Student: The target is a DNA-binding helix-turn-helix protein from Leptospira, possibly just one domain: MKEKIEKILVKFELTQKALAQRIGVSQGNISDLFKGRTKALSFDAIHRLISEFDINPAWLFDIVGDDLMILSPKKIRDKQKKEVVEEFGILGKINTRPVLKEIVHSLVKMNDLKLEKVRVFIKEILS

The starting binder is a nanobody, numbered sequentially: QVQLVESGGGLVQAGGSLRLSCAASGNIPGYYKMGWYRQTPGSQRELVATIIMSRSAPAGNTNYVDSVKGRFTISGDNAKNTVYLQMSSLKPEDTAVYYCNLKLLDKAIDEIYDYWGQGTQVTVSS

This is the structural model for those sequences.
């Protein structure tokens, strides 16, 4: 958490005091994070951090890299469009093959233990 | 505590290209912002481009003023604490003194420090 807050301070050219004012916490809450006295901000502070600076939550929680730190309406929009097109492409392939469609519907109902048995069986068929 | 050394300015014809560089030395943190600003006589310094420099990740997170988008490219060499501005398709309006900037946060005293280079003249003749 403290590493992400430091990157926000540098990106937006903010002091700890200025950040605290923007997200409605005490400067002590920010200082304690950097001193290692706390590990995270409150959920309310995190929500205001994200909304105030258009922070990508996926970046904040280490899911994506620093190039996606800020939510860009165009970048987010383009990524969502690409994902939707890919998903419809897969659904189209499944829907044109009735046996495959039936198998997929059965697989999504299985727990991971049953899925492992299916994976082993498929491996035997393909060998 | 931080020194900035700029180079690469000069006189160029409209449509031409120049490459500016700025090397930072001294007590450089692991995460900081560098950039280029420009100024004509009688005006305030104008942001041209910024980049985030990092010891642990590639330099990136660039930003540009609209008037230079598609013509100027900022890049960084984190190992040398050096930033570059590649200027292409130069126009007479780009004539200015170009200043390198480094901004860092001192977390201990909660202060932001600005460091500036000496400036380098770029002159674009028509």
């Amino acid at each position: 958490m403290k590493e992400k807050i430091e990157k926000i301070l540098v990106k937006f050219e903010l002091t700890q005091k200025a950040l605290a004012q923007r997200i409605g916490v005490s400067q002590g809450n920010i200082s304690d994070l950097f001193k290692g006295r706390t590990k995270a901000l409150s959920f309310d502070a995190i929500h205001r951090l994200i909304s105030e600076f258009d922070i990508n939550p996926a970046w904040l929680f280490d899911i994506v890299g620093d190039d996606l730190m800020i939510l860009s309406p165009k970048k987010i929009r383009d990524k969502q469009k690409k994902e939707v097109v890919e998903e419809f492409g897969i659904l189209g392939k499944i829907n044109t093959r009735p046996v495959l469609k039936e198998i997929v519907h059965s697989l999504v109902k299985m727990n991971d233990l049953k899925l492992e048995k299916v994976r082993v069986f498929i491996k035997e068929i393909l060998s | 505590q931080v020194q900035l050394v700029e180079s690469g300015g000069g006189l160029v014809q409209a449509g031409g290209s120049l490459r500016l560089s700025c090397a930072a030395s001294g007590n450089i943190p692991g995460y900081y912002k560098m950039g280029w600003y420009r100024q004509t006589p009688g005006s305030q310094r104008e942001l041209v481009a910024t980049i985030i420099m990092s010891r642990s990740a590639p330099a990136g997170n660039t930003n540009y003023v609209d008037s230079v988008k598609g013509r100027f490219t900022i890049s960084g060499d984190n190992a040398k604490n050096t930033v570059y501005l590649q200027m292409s398709s130069l126009k007479p309006e780009d004539t200015a003194v170009y200043y390198c900037n480094l901004k860092l946060l001192d977390k201990a005293i909660d202060e932001i420090y600005d460091y500036w280079g000496q400036g380098t003249q770029v002159t674009v003749s028509s």

How does it sit?

Tutor: CDR3 covers the target's E13–L14–T15 loop and neighboring helices. Binder Y31 in CDR1 rests on the helix carrying target K7 and V10, while binder K33 and framework N61 hydrogen-bond to target K11. All structures and outcomes here are computed, and none has been checked by experiment. Each mutant is compared with the parent, the best design so far.

Student: Binder L105, in CDR3, packs against target L9. Does L105→V send binding up, down, or leave it flat?

Tutor: Flat, by prediction, so leucine stays. Valine keeps target L9 and adds V10, suggesting that either aliphatic side chain suits this hydrophobic patch.

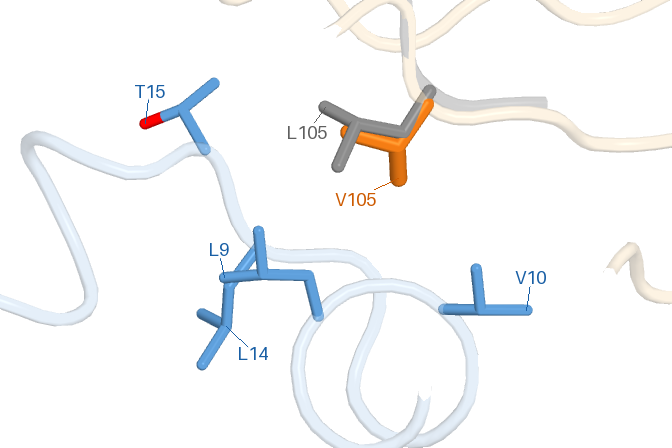
L105→V near target L9 and V10, with the old side chain gray, the new one orange and target residues blue. The close-ups each come from a single predicted structure, whose polar contacts are dashed; the text counts only contacts that most of the models share.

Student: Y31 lies against target K7 and V10. Can Y31→E out-bind the parent?

Tutor: No, it is predicted to fall far short, with no reliable pose. Glutamate probably makes a poor cover for valine and the lysine's hydrocarbon stem.

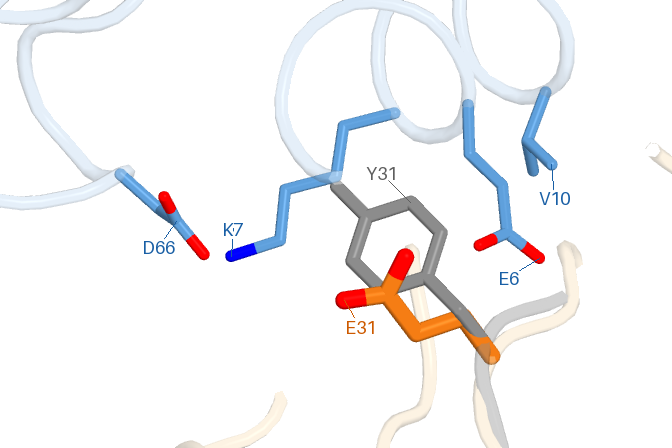
Y31→E on the parent's pose, near target E6, K7 and V10.

Student: Should Y31→D + K33→Y + K103→R + L105→M go into affinity maturation? Besides the Y31 and L105 contacts, this involves K33's salt bridge to target E13 and K103's packing there.

Tutor: No; predicted binding suffers badly, and no convincing pose emerges. Another acid at 31 and the removed salt bridge are both suspects, but their effects can't be separated.

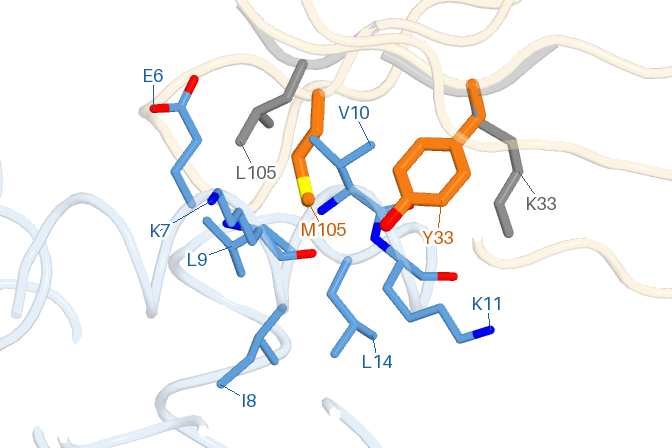
K33→Y and L105→M on the parent's pose, near target L9, V10 and K11.

Student: In CDR3, K107 touches target E6 and F34, salt-bridges E6, and hydrogen-bonds to Q16 through its backbone. Would K107→L count as affinity-maturing?

Tutor: Yes, predicted affinity improves, making this the parent. Leucine gives up the salt bridge but keeps the packing and backbone bond. Binder K103 gains a salt bridge to target E13, and L105 reaches target V10. Beside the phenylalanine, nonpolar packing seems worth more than charge.

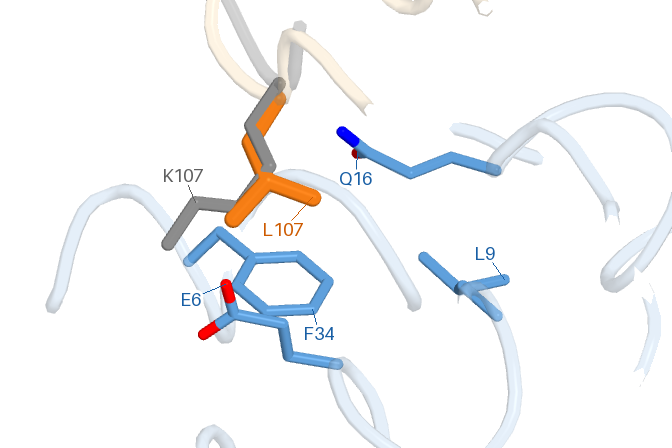
K107→L near target E6, Q16 and F34.

Student: Is binding lost with Y31→V + I52→L + A57→S + I112→L? Y31 covers target K7 and V10. In CDR2, I52 grazes target V10 and K11, and A57 grazes D66. In CDR3, I112 lies along target E13 to T15.

Tutor: No, the model predicts a gain, and all four carry forward. V31 adds target E6, L52 settles on K7 and V10, S57 hydrogen-bonds to K7 and D66, and L112 keeps the same partners. Binder S54 and S56 now bond to target E3, and N61 to D67, although the recent K103 and L105 gains disappear, along with K33's packing on K11. A smaller residue 31 may let CDR2 approach, but no replacement earns individual credit here.

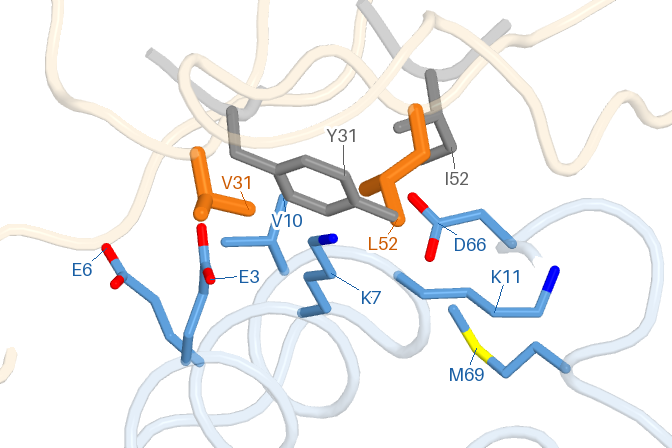
Y31→V and I52→L near target E6, K7, V10 and K11.

Student: D110, in CDR3, packs on target T15 and Q16 and hydrogen-bonds to Q27 and the backbone of Q16 and K17. Does binding get worse or better with D110→E?

Tutor: Much worse, the prediction says, with no dependable pose. The charge is unchanged, so the extra methylene probably carries the carboxylate past its hydrogen-bond partners.

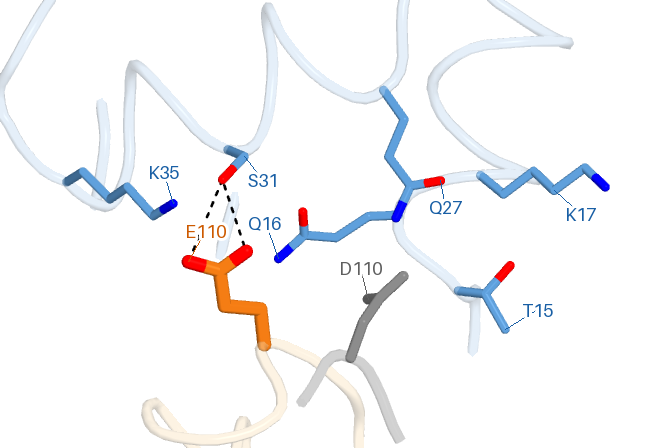
D110→E near target T15, Q16, K17 and Q27.

Student: V31 and L52 share target K7 and V10, S54 bonds to target E3, and L107 touches E6 and F34. Up, down, or flat for V31→W + L52→Q + S54→D + L107→W?

Tutor: Sharply down in the model, which finds no credible placement. Two tryptophans may crowd the interface, glutamine is polar for a valine contact, and aspartate could repel target E3. Any might be responsible.

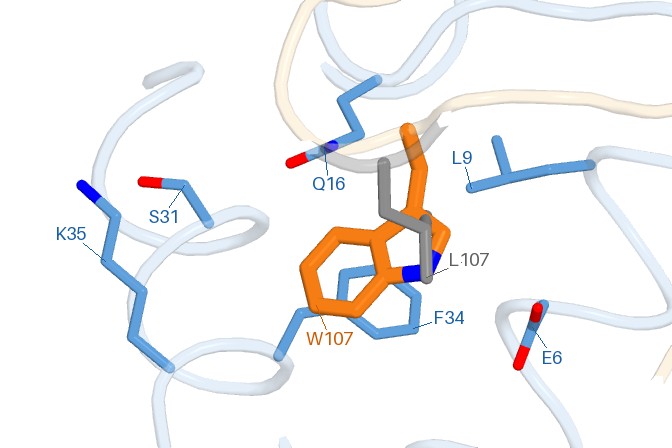
L107→W on the parent's pose, near target E6, Q16 and F34.

Student: Can V31→Y + K33→R + L52→M + L105→F beat the parent? The existing residues cover target E6, K7, L9 and V10, with K33 holding the K11 backbone and E13.

Tutor: No, its predicted binding is far weaker, and the pose shifts. R33 preserves lysine's contacts, but Y31 spreads to target K11, D66 and M69, M52 moves to K11, and F105 adds E6 and F34. CDR2 loses its bonds to target E3 and K7 while making new ones to D66. The added bulk may push the binder out of register.

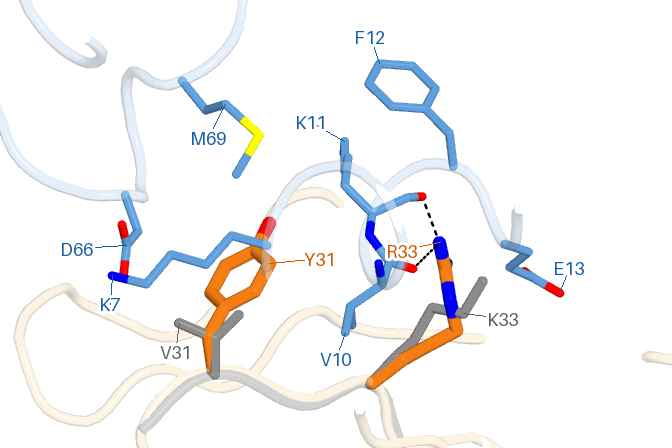
V31→Y and K33→R near target V10, K11, E13 and D66, with the parent laid onto the mutant's pose.

Student: I109, in CDR3, has no lasting target contact. Does I109→T belong in affinity maturation?

Tutor: It's optional; predicted binding seems unaffected, and isoleucine stays. Threonine makes no lasting contact either, which probably explains the indifference.

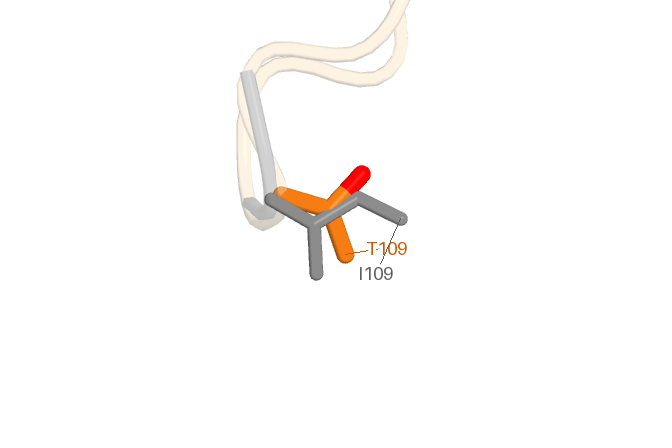
I109→T, with no target residue close enough to draw.

Student: Would V31→R + S57→Q + K103→R + L105→I mature affinity? V31 touches target E6, K7 and V10, S57 bridges K7 and D66, K103 meets E13, and L105 meets L9.

Tutor: No, predicted affinity erodes severely, leaving no trustworthy pose. Arginine at 31 puts bulk and positive charge beside target K7, and glutamine may be too long for serine's bridge, though neither is tested alone.

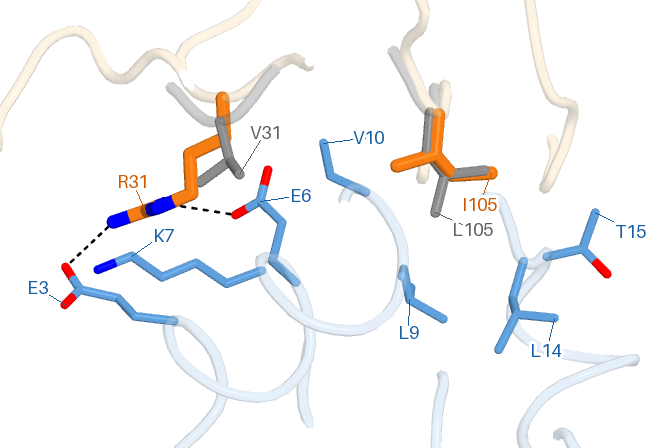
V31→R and L105→I near target K7, L9 and V10.

Student: D114, also in CDR3, makes no persistent target contact. Is binding lost with D114→S?

Tutor: No, it's expected to be preserved, and the parent stands. Serine also stays clear of the target, so this charge appears dispensable.

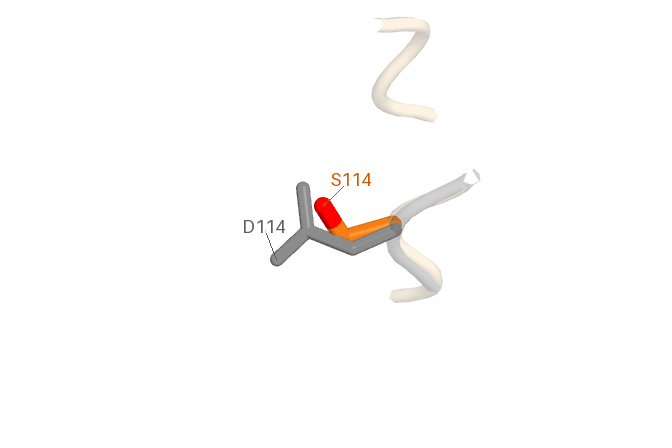
D114→S, with no target residue close enough to draw.

Student: S56, in CDR2, hydrogen-bonds to target E3. Is S56→A worse or better?

Tutor: Most likely neither, by prediction, so serine remains. Alanine only brushes E3. The lost bond seems to matter little, perhaps because binder S54 also serves that glutamate.

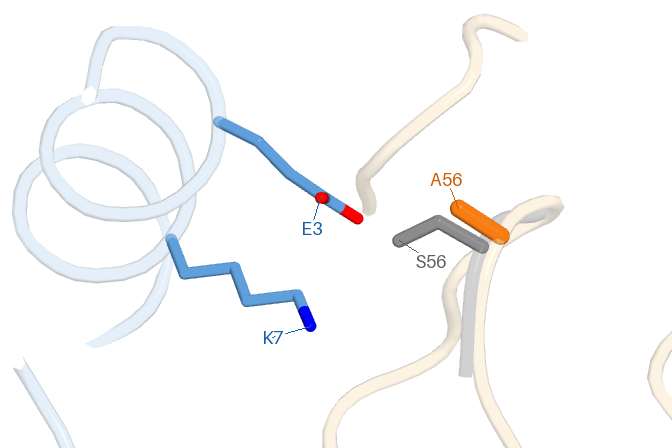
S56→A near target E3 and K7.

Student: Which way does S54→T + K103→N + D110→L + L112→D move binding? S54 bonds to target E3, K103 touches E13, D110 holds Q16, K17 and Q27, and L112 covers E13 to T15.

Tutor: Far down, as computed, without a reliable pose. Leucine cannot make aspartate's side-chain hydrogen bonds, and D112 brings an acid beside target E13. Both plausibly hurt, but the four replacements share the result.

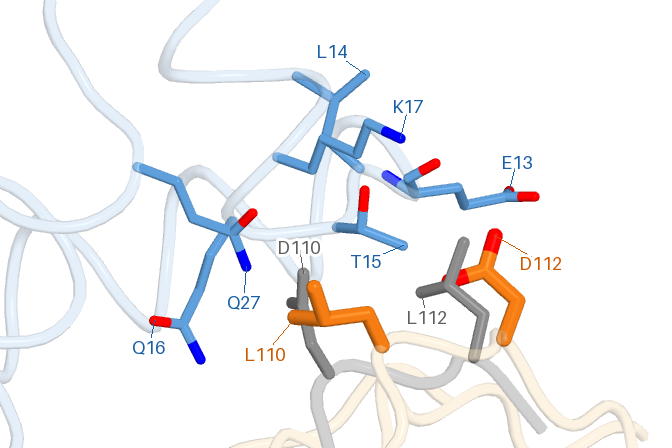
D110→L and L112→D on the parent's pose, near target E13, T15, Q16 and Q27.

Student: V31 sits on target E6, K7 and V10. Can V31→Y alone outdo the parent?

Tutor: No, it falls short in the prediction. Tyrosine touches the same residues, but binder L52 slips from target K7 and V10 onto K11, and S54 loses E3. This isolates valine's value in the present parent: it apparently leaves room for CDR2.

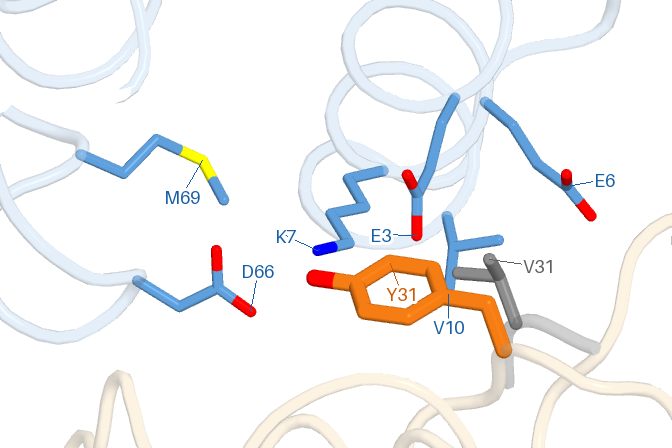
V31→Y near target E3, E6, K7 and V10.

Student: Should S57→Y + L105→I + L107→F + D110→E go forward? Those positions hold target K7 and D66, L9, E6 and F34, and the Q16 region, respectively.

Tutor: No; it seems to undermine predicted binding greatly, and no pose is convincing. D110→E does that alone, so we learn little about the other three.

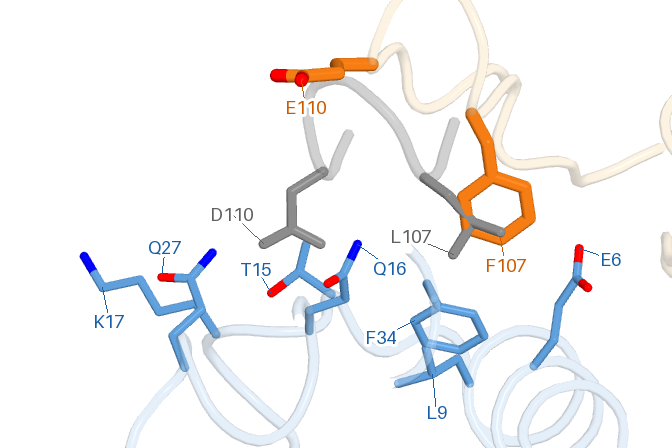
D110→E and L107→F on the parent's pose, near target Q16, Q27 and F34.

Student: L105 rests on target L9. Is L105→F an affinity-maturing replacement?

Tutor: No, modelled affinity drops steeply. The ring keeps L9 and reaches target T15 and Q16, but binder L112 loses L14 and T15, and S54 loses E3. Whereas valine was tolerated, phenylalanine seems to crowd out its neighbor.

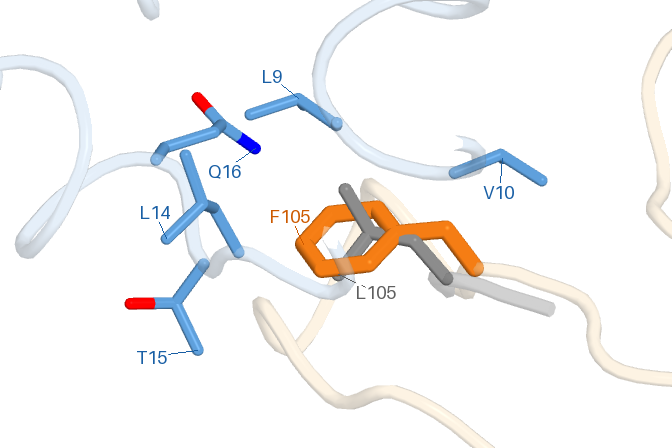
L105→F near target L9, L14, T15 and Q16.

Student: Is binding lost with L52→Q + S54→N + P58→R + D110→E? L52 covers target K7 and V10, S54 bonds to E3, P58 in CDR2 skims D66, and D110 grips the Q16 region.

Tutor: Yes, predicted binding declines drastically, with no credible pose. D110→E could again account for it, leaving the CDR2 replacements unjudged.

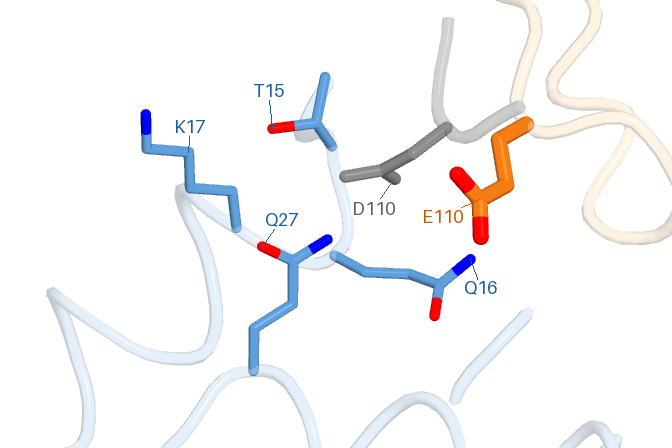
D110→E on the parent's pose, near target T15, Q16, K17 and Q27.

Student: And is D110→G worse or better, given aspartate's bonds to target Q16, K17 and Q27?

Tutor: Far worse, most likely; the model cannot place it with confidence. Glycine removes the carboxylate and may loosen the loop. Together with glutamate, this suggests that both aspartate's chemistry and its reach matter.

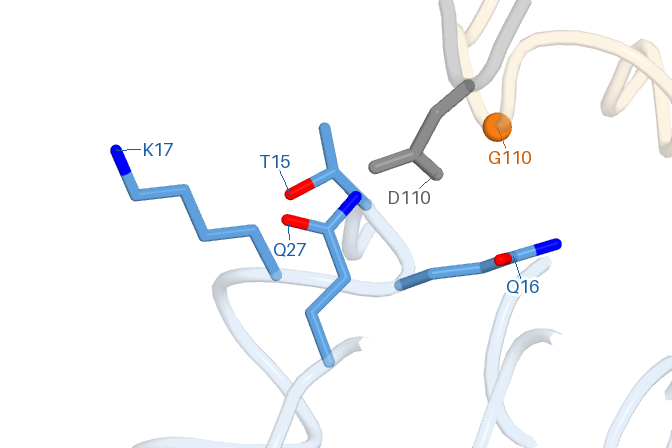
D110→G near target T15, Q16, K17 and Q27.

Student: Which design comes out best?

Tutor: The one carrying Y31→V + I52→L + A57→S + K107→L + I112→L. It is predicted to bind far better than the start, with moderate confidence in the interface. Its sequence is: QVQLVESGGGLVQAGGSLRLSCAASGNIPGVYKMGWYRQTPGSQRELVATILMSRSSPAGNTNYVDSVKGRFTISGDNAKNTVYLQMSSLKPEDTAVYYCNLKLLDLAIDELYDYWGQGTQVTVSS

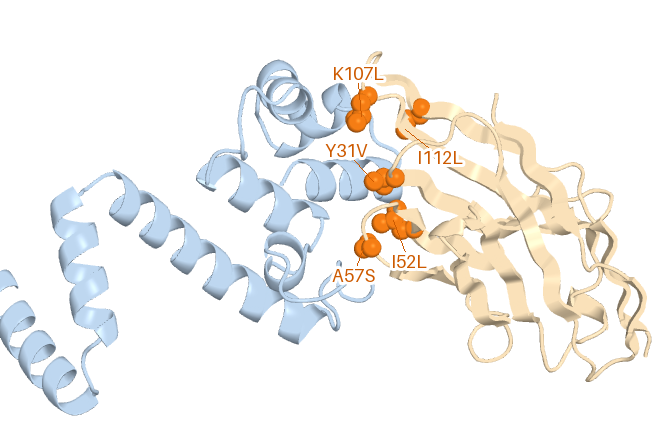
The final complex, with the target pale blue, the binder pale orange and side chains differing from the start as orange spheres.

Student: What does this target want from a binder?

Tutor: The predictions favor aspartate at binder 110, bonding to target Q27 and the Q16–K17 backbone. Around it they favor aliphatic side chains: valine at 31 beside leucine at 52 over target K7 and V10, leucine or valine at 105 on L9, and leucine at 107 against F34. The best design also has L112 along the target's E13 to T15 loop, K33 pairing with E13, N61 bonding to K11, and S57 bridging K7 and D66, though none of these is tested alone. Binder positions 56, 109 and 114 tolerate the replacements tried. The predictions argue against an acid or tyrosine at 31, phenylalanine at 105, and lengthening or removing the side chain at 110.